The target is the Molybdenum cofactor biosynthesis protein F N-terminal domain-containing protein from Crocinitomicaceae; the sequence shown may be a single domain of it.

Target sequence: MKHLLLILPLTLLLLACGQNKTETHTKYPDKLIGMELNYSYSGGNEYVNRFSEEGLTYQFRSGSKPDKWWGPNPYNYMLSDGNEHIISWHEKGNGDFVTLIINLEKKTVIGSALVHGKKVHFQKAKLHYFKKF

Starting binder, a 70-residue minibinder: MSGEIPSLEENRKAFAAADSILEALRAGDDLEGAFIAAAEFVRRARQRFPDNIEIMVTAEEIIELVKEKQ

This is the structural model for those sequences.
Amino acid sequence: MKHLLLILPLTLLLLACGQNKTETHTKYPDKLIGMELNYSYSGGNEYVNRFSEEGLTYQFRSGSKPDKWWGPNPYNYMLSDGNEHIISWHEKGNGDFVTLIINLEKKTVIGSALVHGKKVHFQKAKLHYFKKF
Amino acid sequence: MSGEIPSLEENRKAFAAADSILEALRAGDDLEGAFIAAAEFVRRARQRFPDNIEIMVTAEEIIELVKEKQ
């Protein structure tokens, strides 16, 4: 009887996998791979992010080395029911943990970060552009 | 005081100054100069960049490192 369960789940596994996958077919690439975005937080900091198979890279445009690309960092991705692109990653060099909630239609970014293991911060940014790179 | 959001160039200069101060404090070669620059940086950060989370966190790092070196 246990081996019969393996035969029956094959078709159910395909249906479950197919149902889960159909909700990810949007007008944007999966995990935003191949896309670049630029955004500025209300406090004045500006970033450029690029998503690729190798991970997330970014420029800290308001920082001391604005043209330097940092990363790549592996990132986690989720598309919410509210059409929000949710991105999280661990920055290898400084140990910070960052989450972005991106609404491409509203042109907003909400950023959250655990910085130096101490403080969780929330910031709201305006999205300036989103394009292929 | 200023109600303006600091420009991109002002932010870049602030982070460059912070990098220089942190390097000097860690190296320990000219602590008197580094302490003066650190105090001015922290004062300026609070005055000009109070809503810039990255600068304010950096200012706290500089304060902590100054305390350790004294």
């Amino acid at each position: 009887m246990k081996h019969l369960l393996l035969i029956l789940p094959l078709t159910l596994l395909l249906l479950a996998c197919g149902q889960n996958k159909t909700e990810t077919h949007t007008k944007y690439p999966d995990k935003l791979i191949g896309m670049e975005l630029n955004y500025s937080y209300s406090g004045g900091n500006e970033y450029v992010n690029r998503f690729s198979e190798e991970g997330l890279t970014y420029q800290f445009r308001s920082g001391s080395k604005p043209d330097k690309w940092w990363g790549p960092n592996p990132y986690n991705y989720m598309l919410s029911d509210g059409n929000e692109h949710i991105i999280s990653w661990h920055e290898k060099g400084n140990g910070d943990f960052v989450t972005l909630i991106i609404n491409l239609e509203k042109k907003t970014v909400i950023g959250s970060a655990l910085v130096h293991g101490k403080k969780v911060h929330f910031q709201k940014a305006k999205l300036h552009y989103f394009k292929k790179f | 005081m200023s109600g303006e959001i600091p420009s991109l160039e002002e932010n870049r200069k602030a982070f460059a100054a912070a990098d220089s101060i942190l390097e000097a404090l860690r190296a320990g070669d000219d602590l008197e100069g580094a302490f003066i620059a650190a105090a001015e940086f922290v004062r300026r950060a609070r005055q000009r960049f109070p809503d810039n989370i990255e600068i304010m966190v950096t200012a706290e790092e500089i304060i902590e490192l100054v305390k350790e070196k004294q």

Every structure and every effect on binding described here is a plausible estimate computed by a structure prediction model; none of it has been measured.

## Round 1: Asn11→His

The edit is Asn11→His, in the binder's helix 1. It is computed to be neither favorable nor unfavorable, so the parent, here the starting design, stays in place. Asn11 packs against the target's Ser62. His11 keeps that contact and adds the target's Gly44, while the binder's Asn52 gains a side-chain hydrogen bond to the backbone of the target's Gly43. The larger ring finds more to touch, but these extra contacts bring no predicted gain, and the contacts alone don't say why.

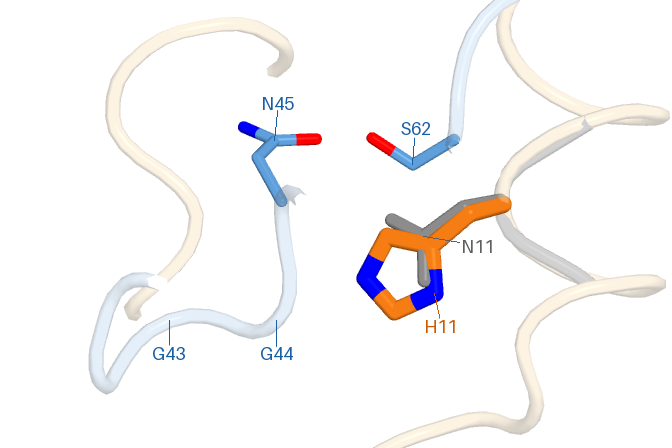
Close-up of Asn11→His, with the old side chain in gray, the new one in orange and the target's Gly43, Gly44, Asn45 and Ser62 in blue. Only one of the repeated predictions is pictured each time, with dashes for its possible hydrogen bonds; the text goes by what most predictions agree on, which may be fewer bonds.

## Round 2: Glu54→Trp

Glu54→Trp changes a residue in the binder's helix 3. The design ranks level with the parent, which is kept. Glu54 hydrogen-bonds to the target's Asn45 and Tyr47 and packs on Asn45 and Phe60. Trp54 holds on to the Tyr47 hydrogen bond, but its packing moves to the target's Asp96 and Val115. A plausible reading is a trade: a large aromatic surface gains new packing and gives up the acid's polar link to Asn45.

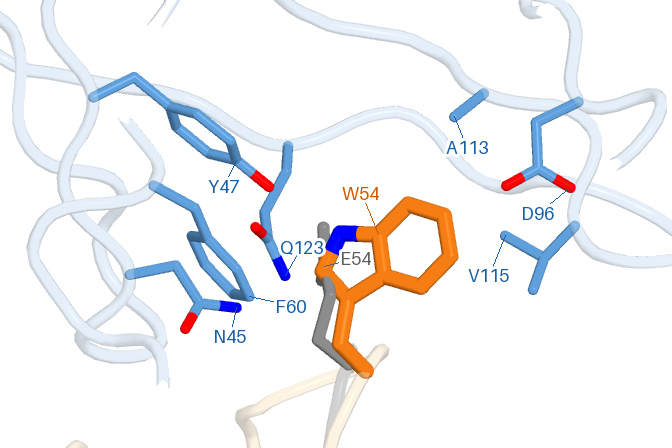
Close-up of Glu54→Trp, with the target's Asn45, Tyr47, Phe60, Asp96, Ala113, Val115 and Gln123.

## Round 3: Ile5→Glu + Asn52→Asp

Two loop residues of the binder change together, Ile5→Glu + Asn52→Asp. The pair ranks worse, and the parent is retained. Ile5 sits at the margin, making only slight contact with the target's Ser42 and Gly44; Glu5 packs on Ser42. Asn52 hydrogen-bonds to the target's Asn45, and Asp52 does the same. The local contacts therefore don't account for the predicted loss. Both edits add negative charge, which may matter, but nothing here separates one from the other.

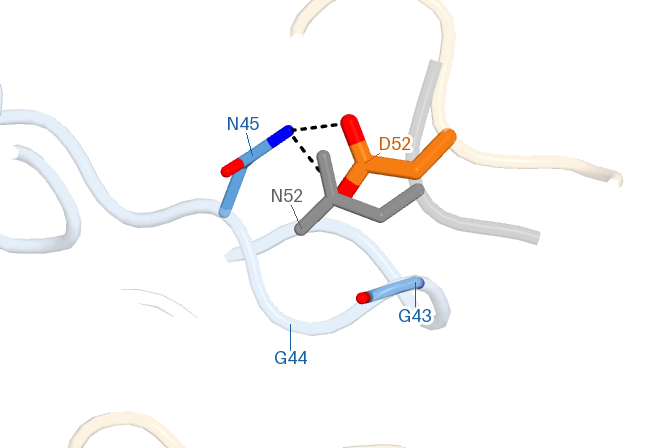
Close-up of Asn52→Asp, with the target's Gly43, Gly44 and Asn45.

## Round 4: Asp19→Pro

This round makes one edit in helix 1 of the binder, Asp19→Pro. The predicted effect is strongly negative, and the parent stands. Asp19 hydrogen-bonds to the target's Ser64. With Pro19, the model no longer settles on a trustworthy placement of the binder against the target, so there are no new contacts to interpret. Proline has no polar side chain to replace the lost hydrogen bond, and it also tends to disrupt helices; either could contribute.

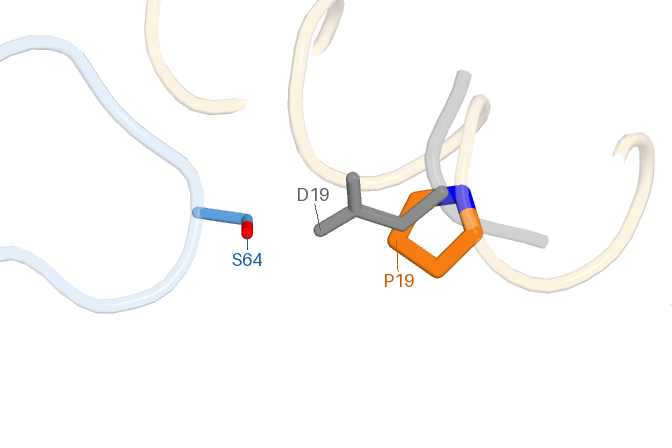
Close-up of Asp19→Pro, with the target's Ser64.

## Round 5: Glu61→His

Glu61→His is in the binder's helix 3. By the model, this version is about as likely to bind as the parent, which remains the design to build on. Glu61 hydrogen-bonds to the target's His116. His61 packs against that same residue instead, and the binder's Ile53 picks up packing on the target's Val120. Ring packing may roughly make up for the missing hydrogen bond, which would fit the level result.

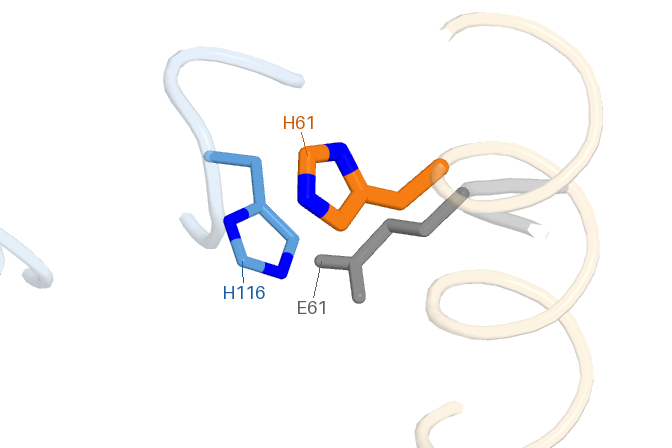
Close-up of Glu61→His, with the target's His116.

## Round 6: Leu8→Ala

Here the binder's helix 1 carries Leu8→Ala. The edit is computed to be unfavorable, and the parent is unchanged. Leu8 packs on the target's Ser62, whereas Ala8 hardly reaches it. The binder's Arg12 also no longer sits close to the like-charged Arg61 of the target, which on its own might be expected to help. The likelier cost is size: alanine leaves much less apolar surface to cover this spot.

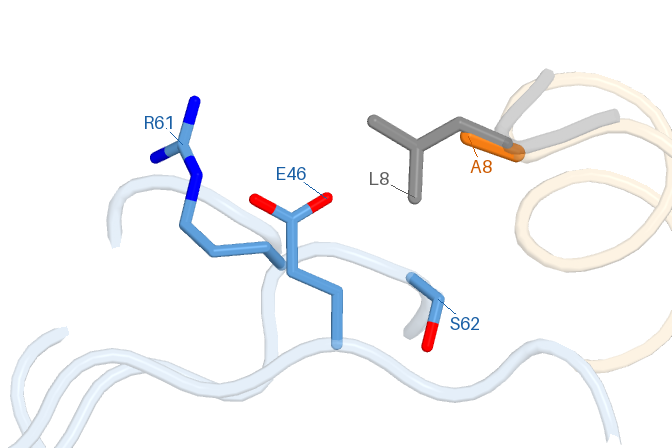
Close-up of Leu8→Ala, with the target's Glu46, Arg61 and Ser62.

## Round 7: Asn11→Ala + Glu61→Asp

The edits are Asn11→Ala in helix 1 and Glu61→Asp in helix 3 of the binder. Together they rank better, and this design becomes the new parent. Ala11 makes only marginal contact with the target's Ser62, where Asn11 packs on it. Asp61 keeps the hydrogen bond to the target's His116 that Glu61 makes. Elsewhere, the binder's Leu8 gains packing on the target's Glu46, and Val57 gains packing on His116. Having a smaller side chain at both positions may let the neighbors settle closer, but the round can't divide the predicted gain between the two edits.

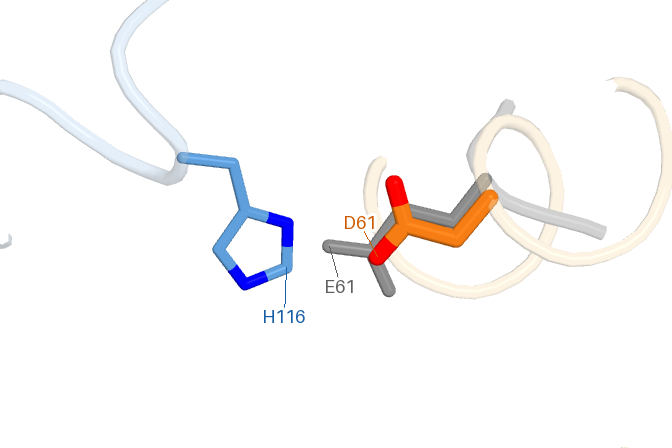
Close-up of Glu61→Asp, with the target's His116.

## Round 8: Phe15→Tyr

Phe15→Tyr, in the binder's helix 1, is the only edit. The design is less likely to bind than the parent, by the model, and isn't carried forward. Phe15 packs on the target's Phe60, Ser62, Gly63 and Ser64. Tyr15 keeps all of that packing and adds a hydrogen bond to the target's Asn45. Nearby, the binder's Glu54 gains a hydrogen bond to Asn45 but gives up its packing on Asn45 and Phe60. Perhaps the bulkier tyrosine crowds this patch and displaces Glu54; its own contacts give no reason for a loss.

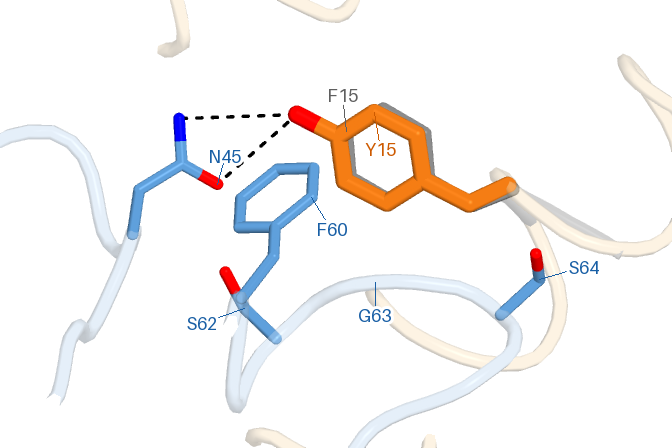
Close-up of Phe15→Tyr, with the target's Asn45, Phe60, Ser62, Gly63 and Ser64.

## Round 9: Asp61→Lys

In helix 3 of the binder, the edit is Asp61→Lys. Its predicted effect is negative, and the parent keeps its place. Asp61 hydrogen-bonds to the target's His116; Lys61 only packs against it. The binder's Glu64 also loses its salt bridge with the target's Lys118. Charge offers a reasonable explanation: this side of the target already carries lysines, and a basic residue on the binder is poorly matched to them.

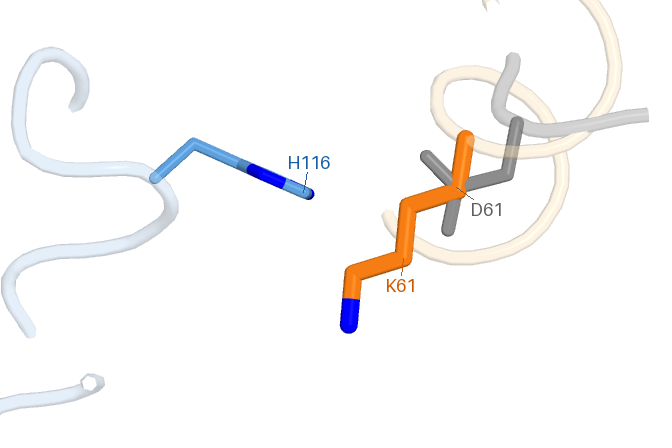
Close-up of Asp61→Lys, with the target's His116.

## Round 10: Val57→His

Val57→His swaps a small apolar residue in the binder's helix 3 for a polar ring. The two designs rank about equal, so the parent continues. Val57 packs on the target's Val115, His116 and Lys119, and His57 on Lys119 and His121. Around it, the binder's Glu54 gains hydrogen bonds to the target's Asn45 and Gln123 but loses packing on Phe60, and Phe15 loses packing on Ser62. The new polar contacts and the lost packing may simply offset each other.

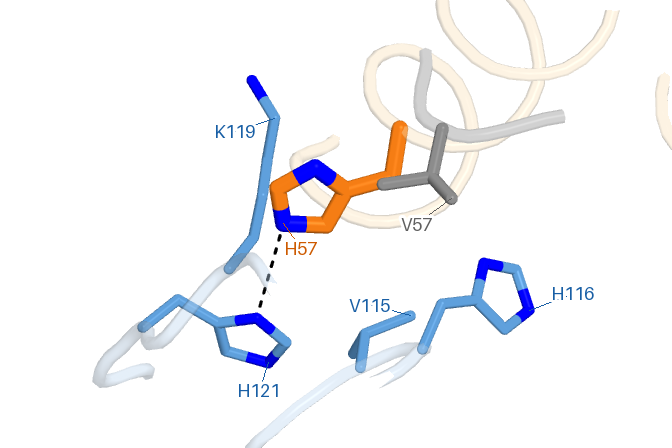
Close-up of Val57→His, with the target's Val115, His116, Lys119 and His121.

## Round 11: Leu8→Ser

The edit is Leu8→Ser, in helix 1 of the binder. It ranks far worse, and the parent stays. Leu8 packs on the target's Glu46 and Ser62; Ser8 replaces this with a hydrogen bond to Glu46. The binder's Ile53 loses packing on the target's Gln123, Glu54 loses packing on Asn45, and Arg12 is no longer near the target's Arg61. As with alanine at this position, the missing apolar bulk is the probable cost, and a single polar contact doesn't appear to repay it.

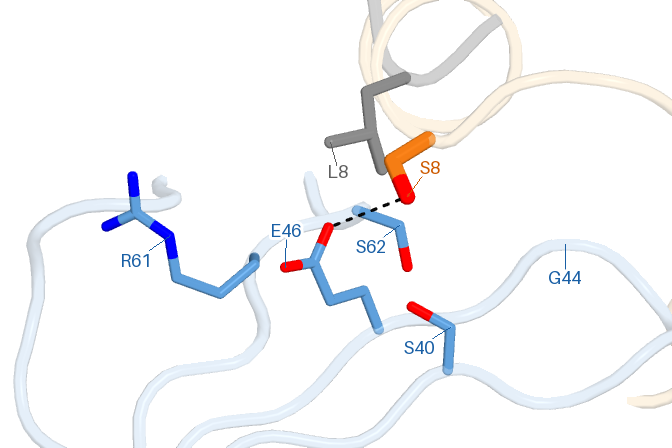
Close-up of Leu8→Ser, with the target's Ser40, Gly44, Glu46, Arg61 and Ser62.

## Round 12: Ile53→Leu

Ile53→Leu is a change of shape within the binder's helix 3. The model sees no real difference in binding, and the parent is kept. Ile53 packs on the target's His121 and Gln123, and so does Leu53. The two side chains are equally apolar and the same size, differing only in where they branch, which sits well with an unchanged prediction.

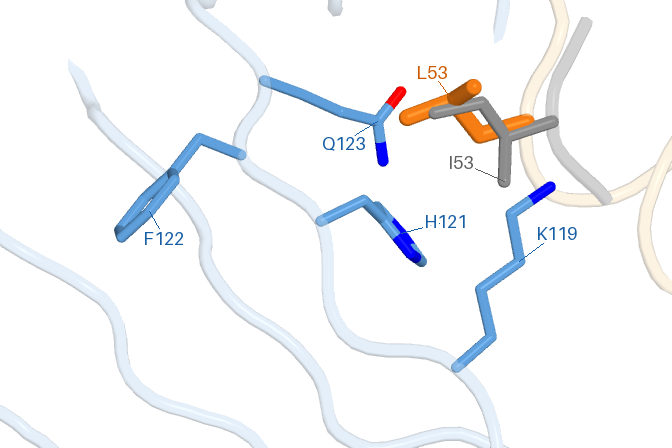
Close-up of Ile53→Leu, with the target's Lys119, His121, Phe122 and Gln123.

## Round 13: Glu60→Tyr

This round's edit is Glu60→Tyr, in the binder's helix 3. It is computed to be unfavorable, leaving the parent as it is. Glu60 forms a salt bridge with the target's Lys119, while Tyr60 packs on Lys118. The binder's Glu64 loses its salt bridge with that same Lys118, Leu8 loses packing on the target's Glu46, and Val57 loses packing on His116. The likely problem is charge, since an acid facing lysines gives way to a neutral ring.

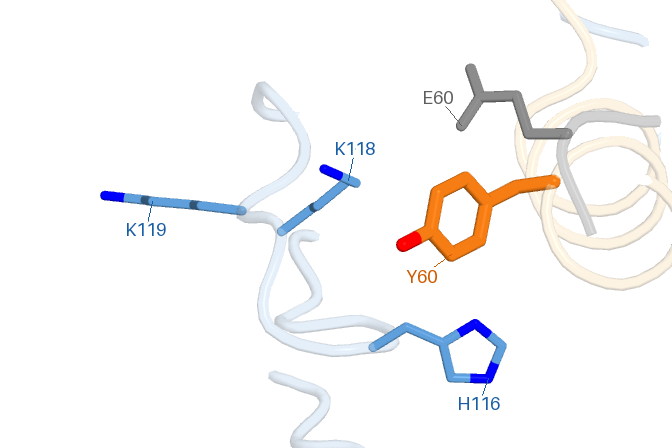
Close-up of Glu60→Tyr, with the target's His116, Lys118 and Lys119.

## Round 14: Leu8→Ile + Glu60→Leu

The binder takes two edits, Leu8→Ile in helix 1 and Glu60→Leu in helix 3. The combination ranks worse than the parent, which goes forward unaltered. Ile8 packs on the target's Glu46 and Ser62 as Leu8 does, and reaches Arg61 too. Leu60 makes only faint contact with the target's Lys118, and the salt bridge from Glu60 to Lys119 is gone. The binder's Arg12 also loses packing on the target's Gly63. The missing salt bridge is a natural suspect, but the edits are not tested apart.

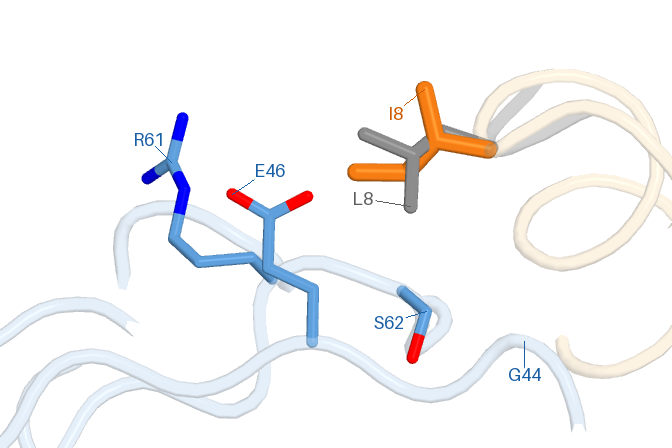
Close-up of Leu8→Ile, with the target's Gly44, Glu46, Arg61 and Ser62.

## Round 15: Arg12→Tyr

Arg12→Tyr replaces a basic residue in the binder's helix 1 with an aromatic one. The design is much less likely to bind, by the model, and the parent remains. The Arg12 side chain hydrogen-bonds to the backbone of the target's Arg61 and packs on Ser62, Gly63 and Pro66. Tyr12 loses that hydrogen bond and packs on the target's Ser64 and Pro66. The backbone-to-backbone hydrogen bond with Ser62 survives. Removing arginine also takes away a like charge near Arg61, yet the prediction still falls, so the lost polar contact and packing probably count for more.

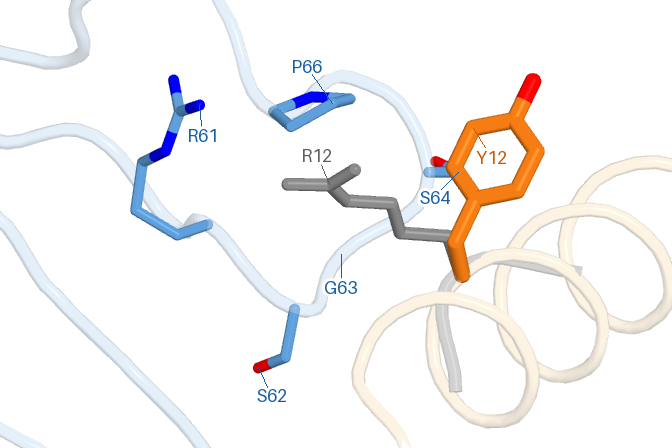
Close-up of Arg12→Tyr, with the target's Arg61, Ser62, Gly63, Ser64 and Pro66.

## Round 16: Ile53→Val

The edit is Ile53→Val, at the helix 3 position already tried as leucine. It ranks on a par with the parent, and the parent is retained. Val53 packs on the target's His121 and Gln123, just as Ile53 does. Valine is slightly smaller but still apolar, and that seems to be enough for this contact.

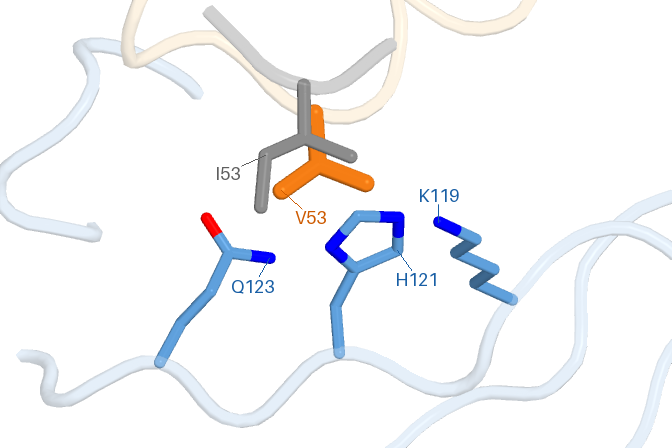
Close-up of Ile53→Val, with the target's Lys119, His121 and Gln123.

## Round 17: Phe15→His

Phe15→His returns to the helix 1 position of the binder where tyrosine was tried. The predicted effect is positive, and this design becomes the parent. His15 keeps the packing on the target's Phe60, Gly63 and Ser64 but not on Ser62. The binder's Ile5 now packs on the target's Ser42 and Glu54 packs on Tyr47, while Asn52 loses its hydrogen bond to Asn45. Histidine is still aromatic, but smaller and more polar than phenylalanine, which may suit a patch made of one aromatic residue among glycine and serines.

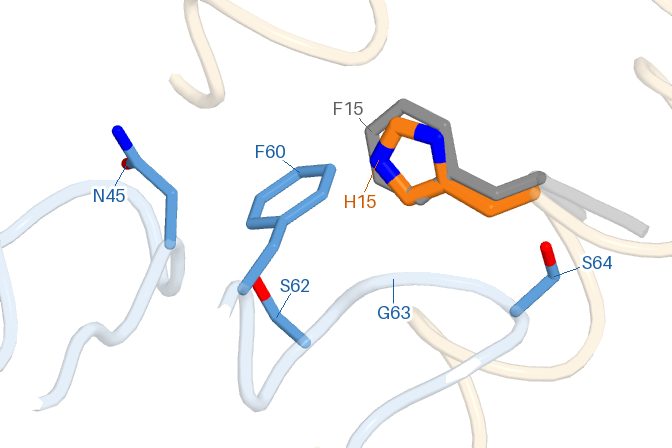
Close-up of Phe15→His, with the target's Asn45, Phe60, Ser62, Gly63 and Ser64.

## Round 18: Glu54→Asp

Glu54→Asp shortens an acid in the binder's helix 3. It ranks better, and the parent is now this design. In the previous parent, Glu54 hydrogen-bonds to the target's Tyr47 and packs on Asn45, Tyr47 and Phe60. Asp54 hydrogen-bonds to both Asn45 and Tyr47 and still packs on Asn45 and Phe60. The binder's Ile5 loses its packing on Ser42, apparently at little cost. The shorter side chain keeps the negative charge and may be better placed to serve both polar partners.

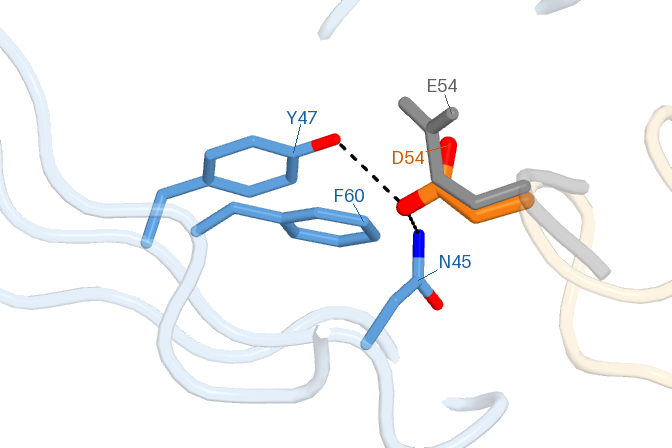
Close-up of Glu54→Asp, with the target's Asn45, Tyr47 and Phe60.

## Round 19: Ala11→Asp

The binder's helix 1 receives Ala11→Asp. The predicted effect is strongly negative, and the parent is not replaced. Ala11 lies at the edge of the target's Ser62. With Asp11 the model places the binder differently on the target, and the new side chain makes only slight contact with His116. Because the whole arrangement shifts, a residue-by-residue comparison explains little; a charge introduced where a small apolar residue sits may be what disfavors the original placement.

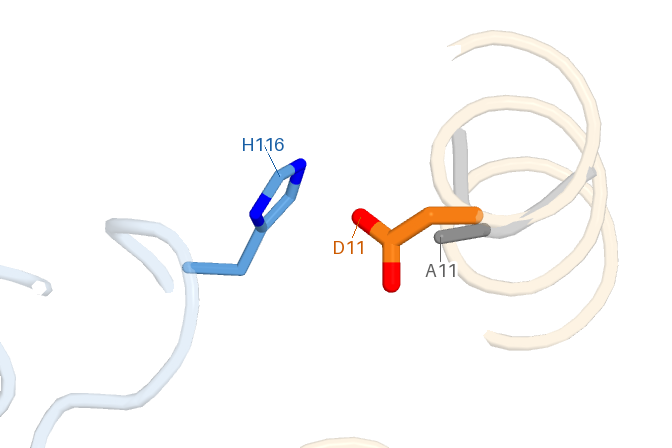
Close-up of Ala11→Asp, with the old binder laid onto the new pose and the target's His116.

## The final design

The best design overall is the one from round 18. It carries Asn11→Ala, Phe15→His, Glu54→Asp and Glu61→Asp, and is predicted to bind far better than the starting design.

Final binder: MSGEIPSLEEARKAHAAADSILEALRAGDDLEGAFIAAAEFVRRARQRFPDNIDIMVTAEDIIELVKEKQ

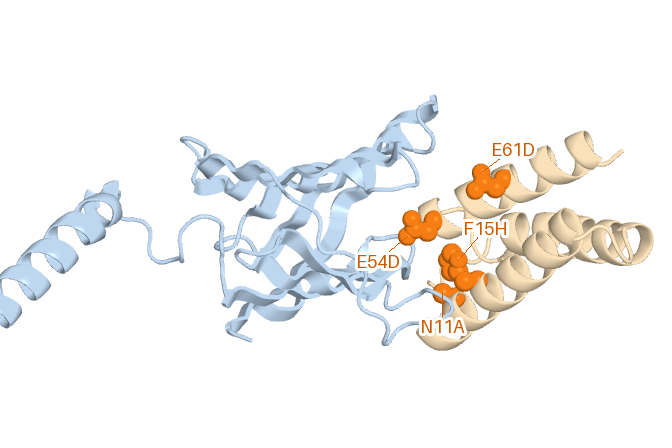
The whole final complex, with the target in pale blue, the binder in pale orange and the side chains that differ from the start as orange spheres.

## What this target wants from a binder

On helix 1, the predictions favor a leucine at position 8, over the target's Glu46 and Ser62. Alanine and serine both rank lower there; isoleucine is unresolved, having been tried only alongside another edit. Position 12 favors arginine, which hydrogen-bonds to the backbone of the target's Arg61 despite the like charge nearby. Position 15 favors a compact aromatic: histidine ranks above phenylalanine, and tyrosine below it. Asp19 appears worth keeping for its hydrogen bond to Ser64, though proline is the only alternative tried. Position 11 tolerates small or neutral residues, while aspartate there is best avoided.

On helix 3, position 54 favors a short acid that can hydrogen-bond to the target's Asn45 and Tyr47. Position 53 needs only an apolar side chain against His121 and Gln123, with isoleucine, leucine and valine ranking alike. Position 57 accepts valine or histidine.

The end of helix 3 faces the target's His116, Lys118 and Lys119, and here the predictions favor acids. Glu60 pairs with Lys119, Glu64 with Lys118, and Asp61 hydrogen-bonds to His116. Lysine at 61 and tyrosine at 60 both rank worse, although histidine in place of the original Glu61 is neutral. Glu64 itself is never varied, so its value is inferred from its contact.

In short, the predictions favor apolar bulk at 8, arginine at 12, a small aromatic at 15 and negative charge toward the lysines. They advise against shrinking Leu8, placing a positive charge at 61, or putting proline at 19.